Minibinder design against a NeuD family sugar O-acyltransferase

The target was a Hyphomicrobiales sugar O-acyltransferase of the sialic acid O-acetyltransferase NeuD family, possibly one domain of it.

Target sequence: MKTPLLILGCGGHGRVVADAALDCGYEEIAFLDDRYDALPGPVPFPVLGAMKMMSALVDRWPTAIVAIGDGRRRLALFHDLKRAGYATPSIVHPSAVISRGARLGEGVFIAAGAIINTGAKIADAVIVNTGARIDHDCEIGDGTHIAPGVTLSGAVIVGATSWIGTGSSVKQDIRIGDDVTIGVGAAVVKHIPNPGTYVGVPARRQDKRKDGRA

Starting minibinder, 71 residues: SKEEIVLSFLYGLEAEGLDKDDAYDKLARKFFKETQSVEKVQKLEKVFEASTEEDFFDRMEEALRDIFAED

Structure prediction before any mutation:
Amino acid sequence: MKTPLLILGCGGHGRVVADAALDCGYEEIAFLDDRYDALPGPVPFPVLGAMKMMSALVDRWPTAIVAIGDGRRRLALFHDLKRAGYATPSIVHPSAVISRGARLGEGVFIAAGAIINTGAKIADAVIVNTGARIDHDCEIGDGTHIAPGVTLSGAVIVGATSWIGTGSSVKQDIRIGDDVTIGVGAAVVKHIPNPGTYVGVPARRQDKRKDGRA
Amino acid sequence: SKEEIVLSFLYGLEAEGLDKDDAYDKLARKFFKETQSVEKVQKLEKVFEASTEEDFFDRMEEALRDIFAED
Repeated sequence: MKTPLLILGCGGHGRVVADAALDCGYEEIAFLDDRYDALPGPVPFPVLGAMKMMSALVDRWPTAIVAIGDGRRRLALFHDLKRAGYATPSIVHPSAVISRGARLGEGVFIAAGAIINTGAKIADAVIVNTGARIDHDCEIGDGTHIAPGVTLSGAVIVGATSWIGTGSSVKQDIRIGDDVTIGVGAAVVKHIPNPGTYVGVPARRQDKRKDGRA
Repeated sequence: SKEEIVLSFLYGLEAEGLDKDDAYDKLARKFFKETQSVEKVQKLEKVFEASTEEDFFDRMEEALRDIFAED
């Protein structure tokens, strides 16, 4: 029987993580969310208060995972949990296929239908979302989000706290740095070392237009 | 009493010279252990968020007395 699980974040992703946790055999689940006073809708388990409640709860809820979409915030909360003495296991949906040659860090969420091939190294607090495919020898940095339906070809390296957008594809041997956002459906065919948002086929840095005039 | 236990714990944290964040983390854990009440911890947390480094210990003492007096 698994220990009681505390999930930090009760939005859409938090509910996805809760469902996966049930499928993994967790039975007692609760949420923390800074919106606990004014939730936008019903959630399947109790919301015990704001994130700061973690300071009080570790003896009753010894296991926790962060289900916040923003990578920097997720990684910061992950470190707060570790400092407060929580166990931070990874949660892997039973339908995910993870090669025996892959390595996962702590606090990782692997969603339904995800595939992670041999030699892949997934760091801490990473989200590998629904149906994402991470091929051989990829490396994914702390707090990065690999959104639904993403395909990373072989030996792709993604830095920390990046967001690889839904349905995008990355050519083999590409290196993507920290704090990079890849747009929905983009095709990454060149290295992206610098932070910023990159969109399109092929992916190019999005021009912010400094004053935003239409 | 549980009130006396938690107040003694608070006074010990003050004597250690902890800043408010470190002191609150220890106090909140002890307080939940004694009360087993998420609702009471939520009340305490709101007082913590409103506190400053200067008034933290006074505000925690007042909050604890108020919370335990509600019985």

All structures and binding changes described here were predicted by computation, not observed in experiments.

1. The first trial made Y24D, F32L and E45V in the starting binder. Y24 and E45 had rested against target K52, and F32 against target A56, L57 and R60. Honestly, the mutant looked like a large step backward in the prediction, and the starting design remained the current lead. No reliable binding pose emerged. Removing two aromatic rings from helix 2 may have cost too much packing, but the mutations were not tested separately.

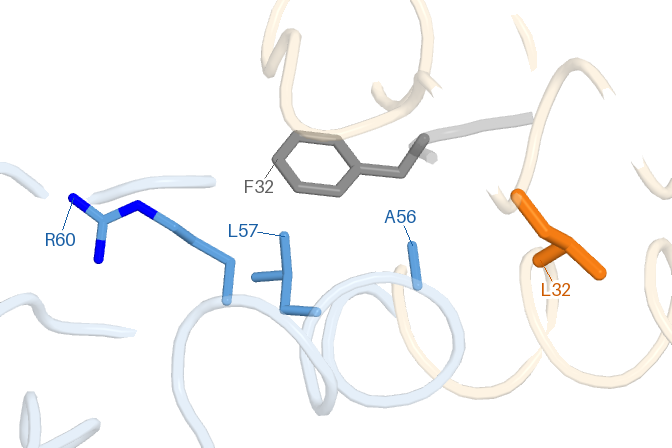
Binder F32L overlaid on the earlier pose, with the old side chain gray, the new one orange and target A56, L57 and R60 blue. Dashes in these pictures mark polar contacts in a single prediction; only those that persist from model to model count as bonds in the text.

2. Q42R and E45Y changed binder helix 3. Q42 had hydrogen-bonded to the backbone of target L48 and touched target M53, while E45 had touched target K52. The resulting design was predicted to bind far more tightly and became the current lead. R42 kept the glutamine's contacts and also reached target Y36, and Y45 lay across target A50, K52 and M53. Elsewhere, binder D21 gained a salt bridge to target K52, binder V38 and K46 met target W61 and Y36 respectively, and binder A28 left target S55. The longer arginine and broad tyrosine probably covered more surface, though neither could be credited alone.

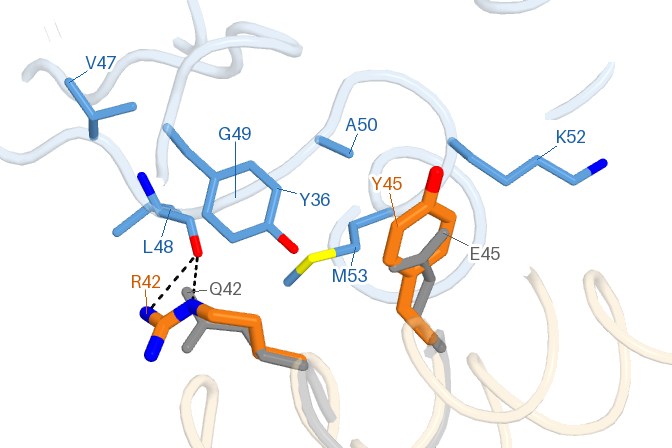
Binder Q42R and E45Y with target Y36, L48, A50, K52 and M53.

3. Y24F, Q36G and F48Y came next. Binder Y24 and F48 had both leaned on target K52, while Q36, in a binder loop, had no lasting target contact. The model expected binding to rise, and all three mutations were carried forward. F24 and Y48 still touched target K52, and G36 stayed clear of the target. Binder R42 gained contact with target G49, and binder D21 lost its salt bridge. These small shifts did not clearly explain the gain.

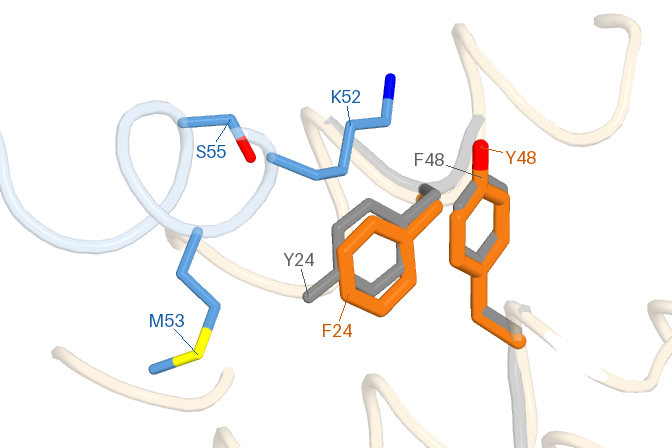
Binder Y24F and F48Y with target K52, M53 and S55.

4. D21W and R29M replaced two charged residues in binder helix 2. D21 had made a backbone hydrogen bond to target K52, and R29 had touched target V58 and formed a salt bridge with target D59. The mutant looked like a major setback for predicted binding and was dropped. The model could not place it with confidence. Methionine cannot pair with a carboxylate, which suggested one cause, and the bulky tryptophan offered another.

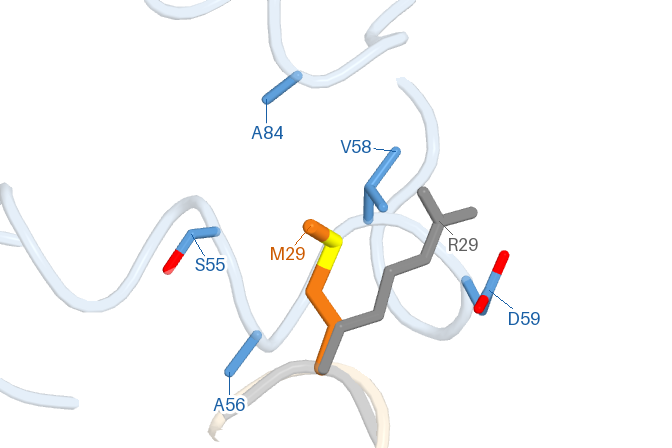
Binder R29M overlaid on the earlier pose, near target A56, V58 and D59.

5. This trial combined D25A, R29M and Y45L. Binder D25 had formed a salt bridge with target K52 and both touched and hydrogen-bonded to target S55. Binder R29 had paired with target D59, and binder Y45 had covered target Y36, A50, K52 and M53. The design was computed to be a far looser binder than the current lead, which was kept. No dependable pose was found, plausibly because two salt bridges and a broad aromatic contact were removed together.

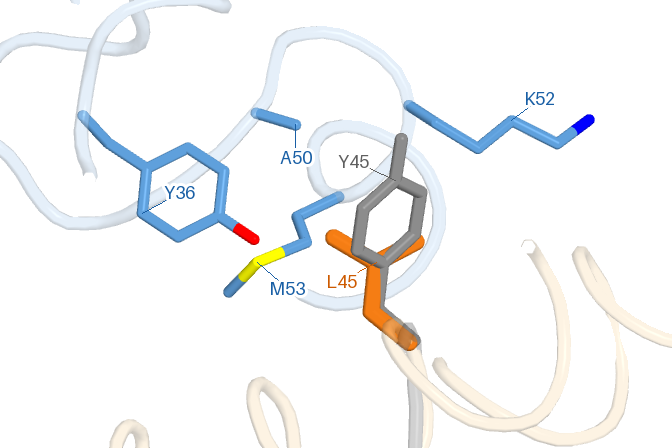
Binder Y45L overlaid on the earlier pose, with target Y36, A50, K52 and M53.

6. Y45E restored the starting glutamate where the binder's tyrosine had covered target Y36, A50, K52 and M53. It came with D66K, at a helix 4 position with no regular target contact. For this pair, the model expected binding to fall sharply, and neither was kept. The binder's placement became uncertain. Loss of the ring seemed the likelier cause, although the charge reversal could have affected the binder's fold or electrostatics.

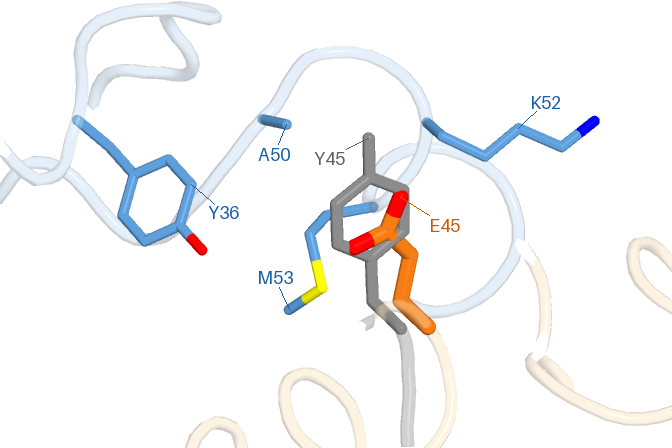
Binder Y45E with target Y36, A50, K52 and M53.

7. D19S altered a binder loop, and A28S and F31L altered helix 2. Of the old residues, only A28 had steadily touched the target, at A56. The mutant looked like an improvement in the prediction and became the current lead. S28 only grazed target A56, and S19 and L31 made no lasting contact. Binder R29 and V41 gained packing against target A56, while R29 left target V58. The helices may have settled a little differently around that alanine, but the contacts did not show which mutation mattered.

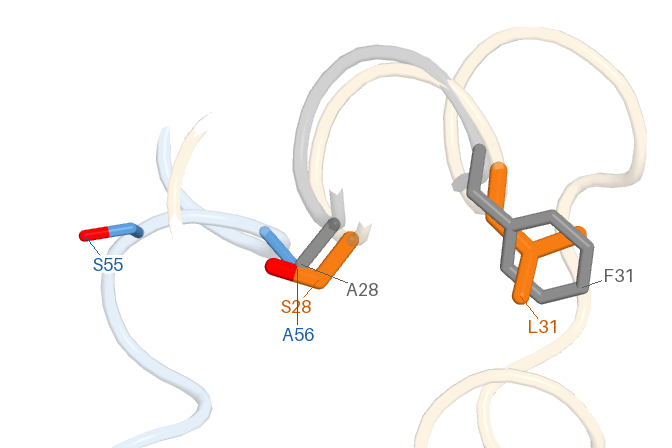
Binder A28S and F31L with target S55 and A56.

8. R29I, F32V and Y45L put branched aliphatic side chains at three binder positions. R29 had engaged target A56 and D59, F32 had sat against target A56, L57 and R60, and Y45 had spanned target Y36, A50, K52 and M53. The result was predicted to bind far more loosely than the current lead and was set aside. It had no trustworthy pose. Hydrophobicity alone apparently could not replace the combined charge, reach and ring surface of the old residues.

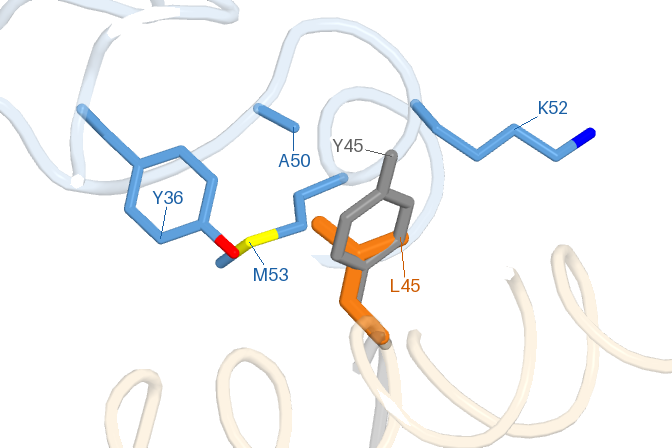
Binder Y45L placed on the earlier pose, beside target Y36, A50, K52 and M53.

9. S28E, F32T and V38Y were tried together. Binder S28 had brushed target A56, binder F32 had touched target A56, L57 and R60, and V38 in binder helix 3 had rested on target L48. The model expected binding to drop steeply, so the current lead stood. No convincing complex was predicted. Threonine probably left much of the phenylalanine's patch uncovered, while the larger glutamate and tyrosine may have crowded the interface.

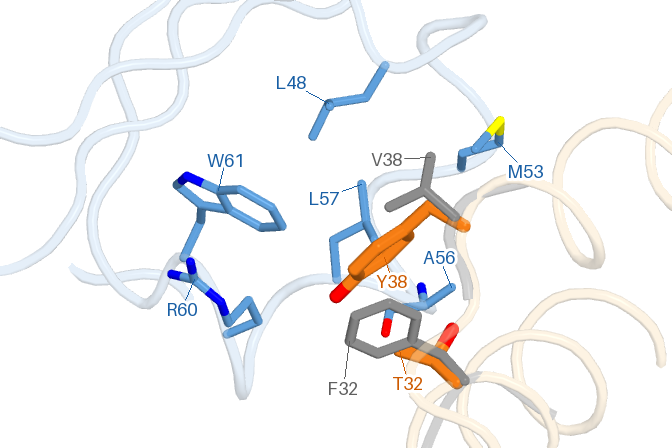
Binder V38Y and F32T overlaid on the earlier pose, with target L48, M53, A56, L57, R60 and W61.

10. R29K changed the binder arginine that touched target A56 and paired with target D59, and Y45N changed the tyrosine lying over target Y36, A50, K52 and M53. Honestly, the modelled mutant looked like a long step backward, and it was not kept. Its pose was too uncertain to assign contacts. Lysine preserved the charge but has less reach than arginine, and asparagine offers little packing surface, so either could have been responsible.

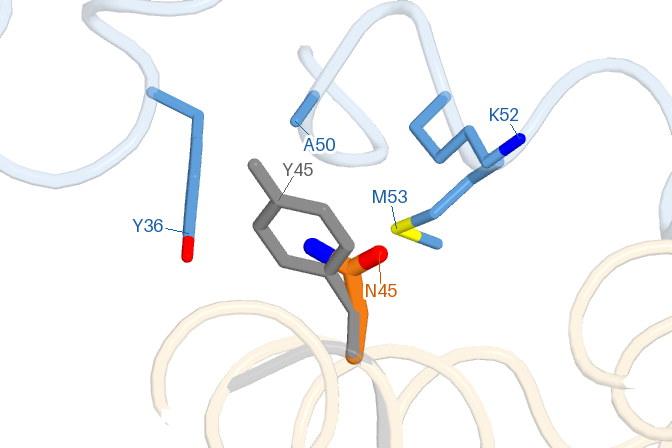
Binder Y45N overlaid on the earlier pose, with target Y36, A50, K52 and M53.

11. F24Y and Y45E returned two binder positions to their starting residues. Both F24 and Y45 had touched target K52, and Y45 had also reached target Y36, A50 and M53. The design was predicted to be a much looser binder, and the current lead was retained. Y24 kept the contact with target K52, but E45 touched only that lysine. Binder S28 gained a hydrogen bond to target S55 and packing against target A56, and binder R29 shifted from target A56 to V58. Binder F32 also left target A56, and binder D21 lost its backbone hydrogen bond. The shrunken footprint at position 45 was the likeliest cause, though it was not isolated.

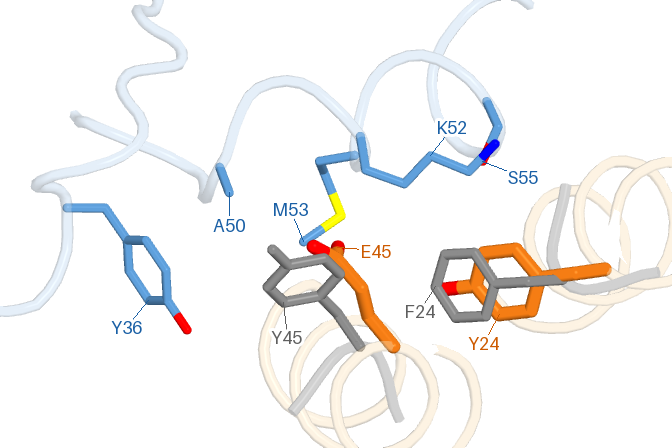
Binder Y45E and F24Y with target Y36, A50, K52, M53 and S55.

12. D25T, R42M and Y48E followed. Binder D25 had paired with target K52 and touched target S55, and binder Y48 had leaned on the same lysine. Binder R42 had touched target Y36 and M53 and hydrogen-bonded to the backbone of target L48. The model expected binding to fall a long way, and the mutations were discarded. No pose was well supported. Methionine's side chain cannot donate that hydrogen bond, and taking both an aspartate and a ring away from target K52 may have added to the loss.

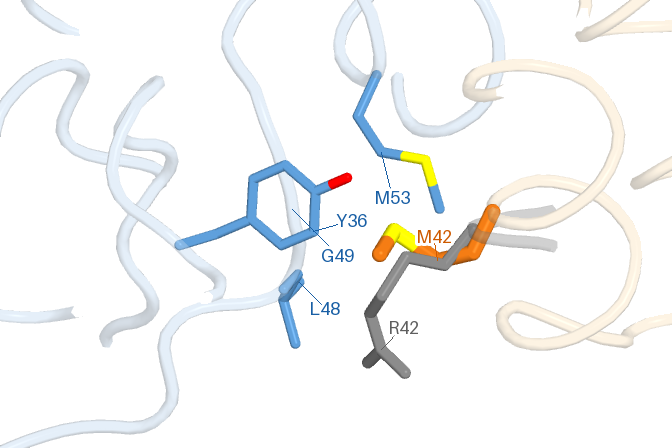
Binder R42M with target Y36, L48, G49 and M53.

13. D21E and F32Y were made in binder helix 2. D21 had formed a backbone hydrogen bond to target K52, and F32 had rested on target A56, L57 and R60. In the prediction the mutant looked like a step backward, and the current lead stayed. E21 formed a salt bridge with target K52, and Y32 touched the same residues as the phenylalanine, so the contacts did not explain the decline. The added hydroxyl may have been costly to bury, or the more flexible glutamate costly to hold in place.

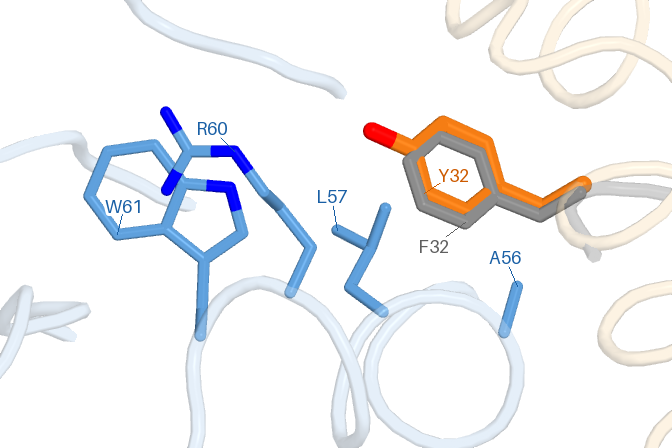
Binder F32Y with target A56, L57, R60 and W61.

14. D21G, D25E and R29E ran along one face of binder helix 2. D21 had hydrogen-bonded to target K52, while D25 and R29 had formed salt bridges with target K52 and D59 respectively. The resulting binder was computed to be far weaker than the current lead and was dropped. The model settled on no clear pose. E29 would probably repel target D59, glycine may have loosened the helix, and the longer E25 may have fitted the lysine less well.

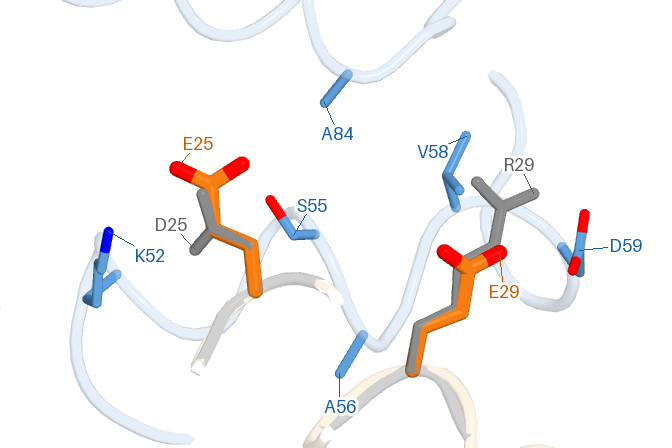
Binder D25E and R29E overlaid on the earlier pose, with target K52, S55, A56, V58 and D59.

15. R29L and K46W replaced two basic binder residues. R29 had touched target A56 and paired with target D59, while K46 in helix 3 had touched target Y36 and paired with target D37. The model expected binding to fall heavily, and the current lead was unchanged. The mutant could not be reliably positioned, plausibly because both target aspartates had lost their charged partners.

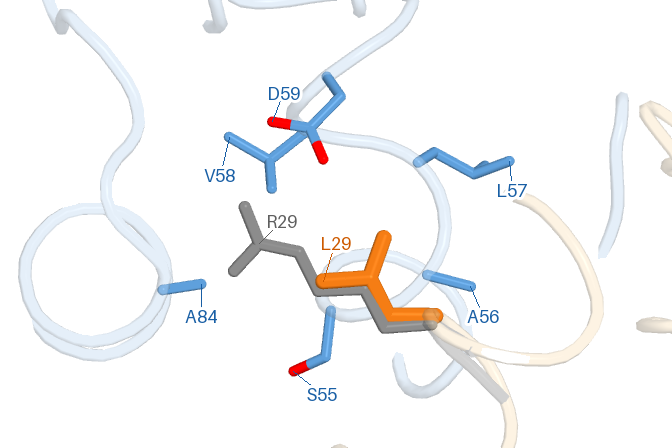
Binder R29L overlaid on the earlier pose, near target S55, A56, V58 and D59.

The best design was the one from trial 7, which was predicted to bind far better than the start. It carried Q42R and E45Y from trial 2, Y24F, Q36G and F48Y from trial 3, and D19S, A28S and F31L from trial 7.

Final sequence: SKEEIVLSFLYGLEAEGLSKDDAFDKLSRKLFKETGSVEKVRKLYKVYEASTEEDFFDRMEEALRDIFAED

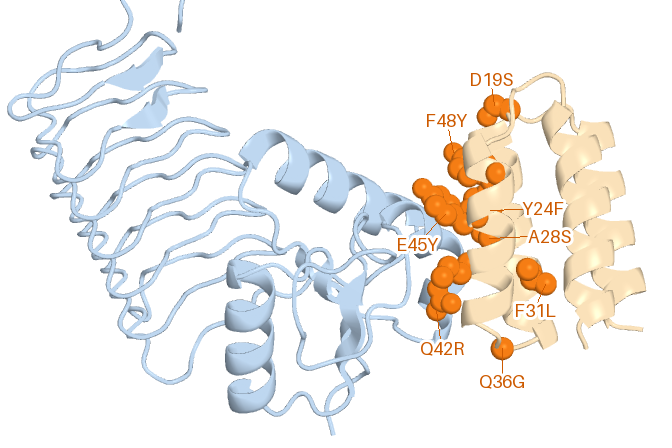
The whole final complex, with the target pale blue, the binder pale orange and side chains that differ from the start as orange spheres.

In the confidently modelled final interface, binder helices 2 and 3 lay against the target's helical stretch from K52 to R60 and its neighboring loops. On helix 3, the predictions favored tyrosine at 45, spread over target Y36, A50, K52 and M53, together with arginine at 42, reaching target Y36, M53 and the L48 backbone. Small hydrophobic side chains filled in nearby, with binder V38 on target L48 and binder V41 on target M53 and A56.

The favored designs also surrounded target K52 with aromatic rings at binder 24 and 48, a salt bridge from binder D25 and a backbone hydrogen bond involving binder D21. They kept phenylalanine at 32 against target A56, L57 and R60, and the best had binder R29 and K46 paired with target D59 and D37.

The predictions disfavored every variant that replaced binder Y45, R29, F32 or D25, including those with similar residues such as K29, Y32 or E25. Since mutations always came in groups, these preferences were inferred from recurring patterns. Overall, the model favored broad aromatic contacts flanked by matched charges, and penalized designs that traded those rings for smaller side chains or those charges for hydrophobic ones.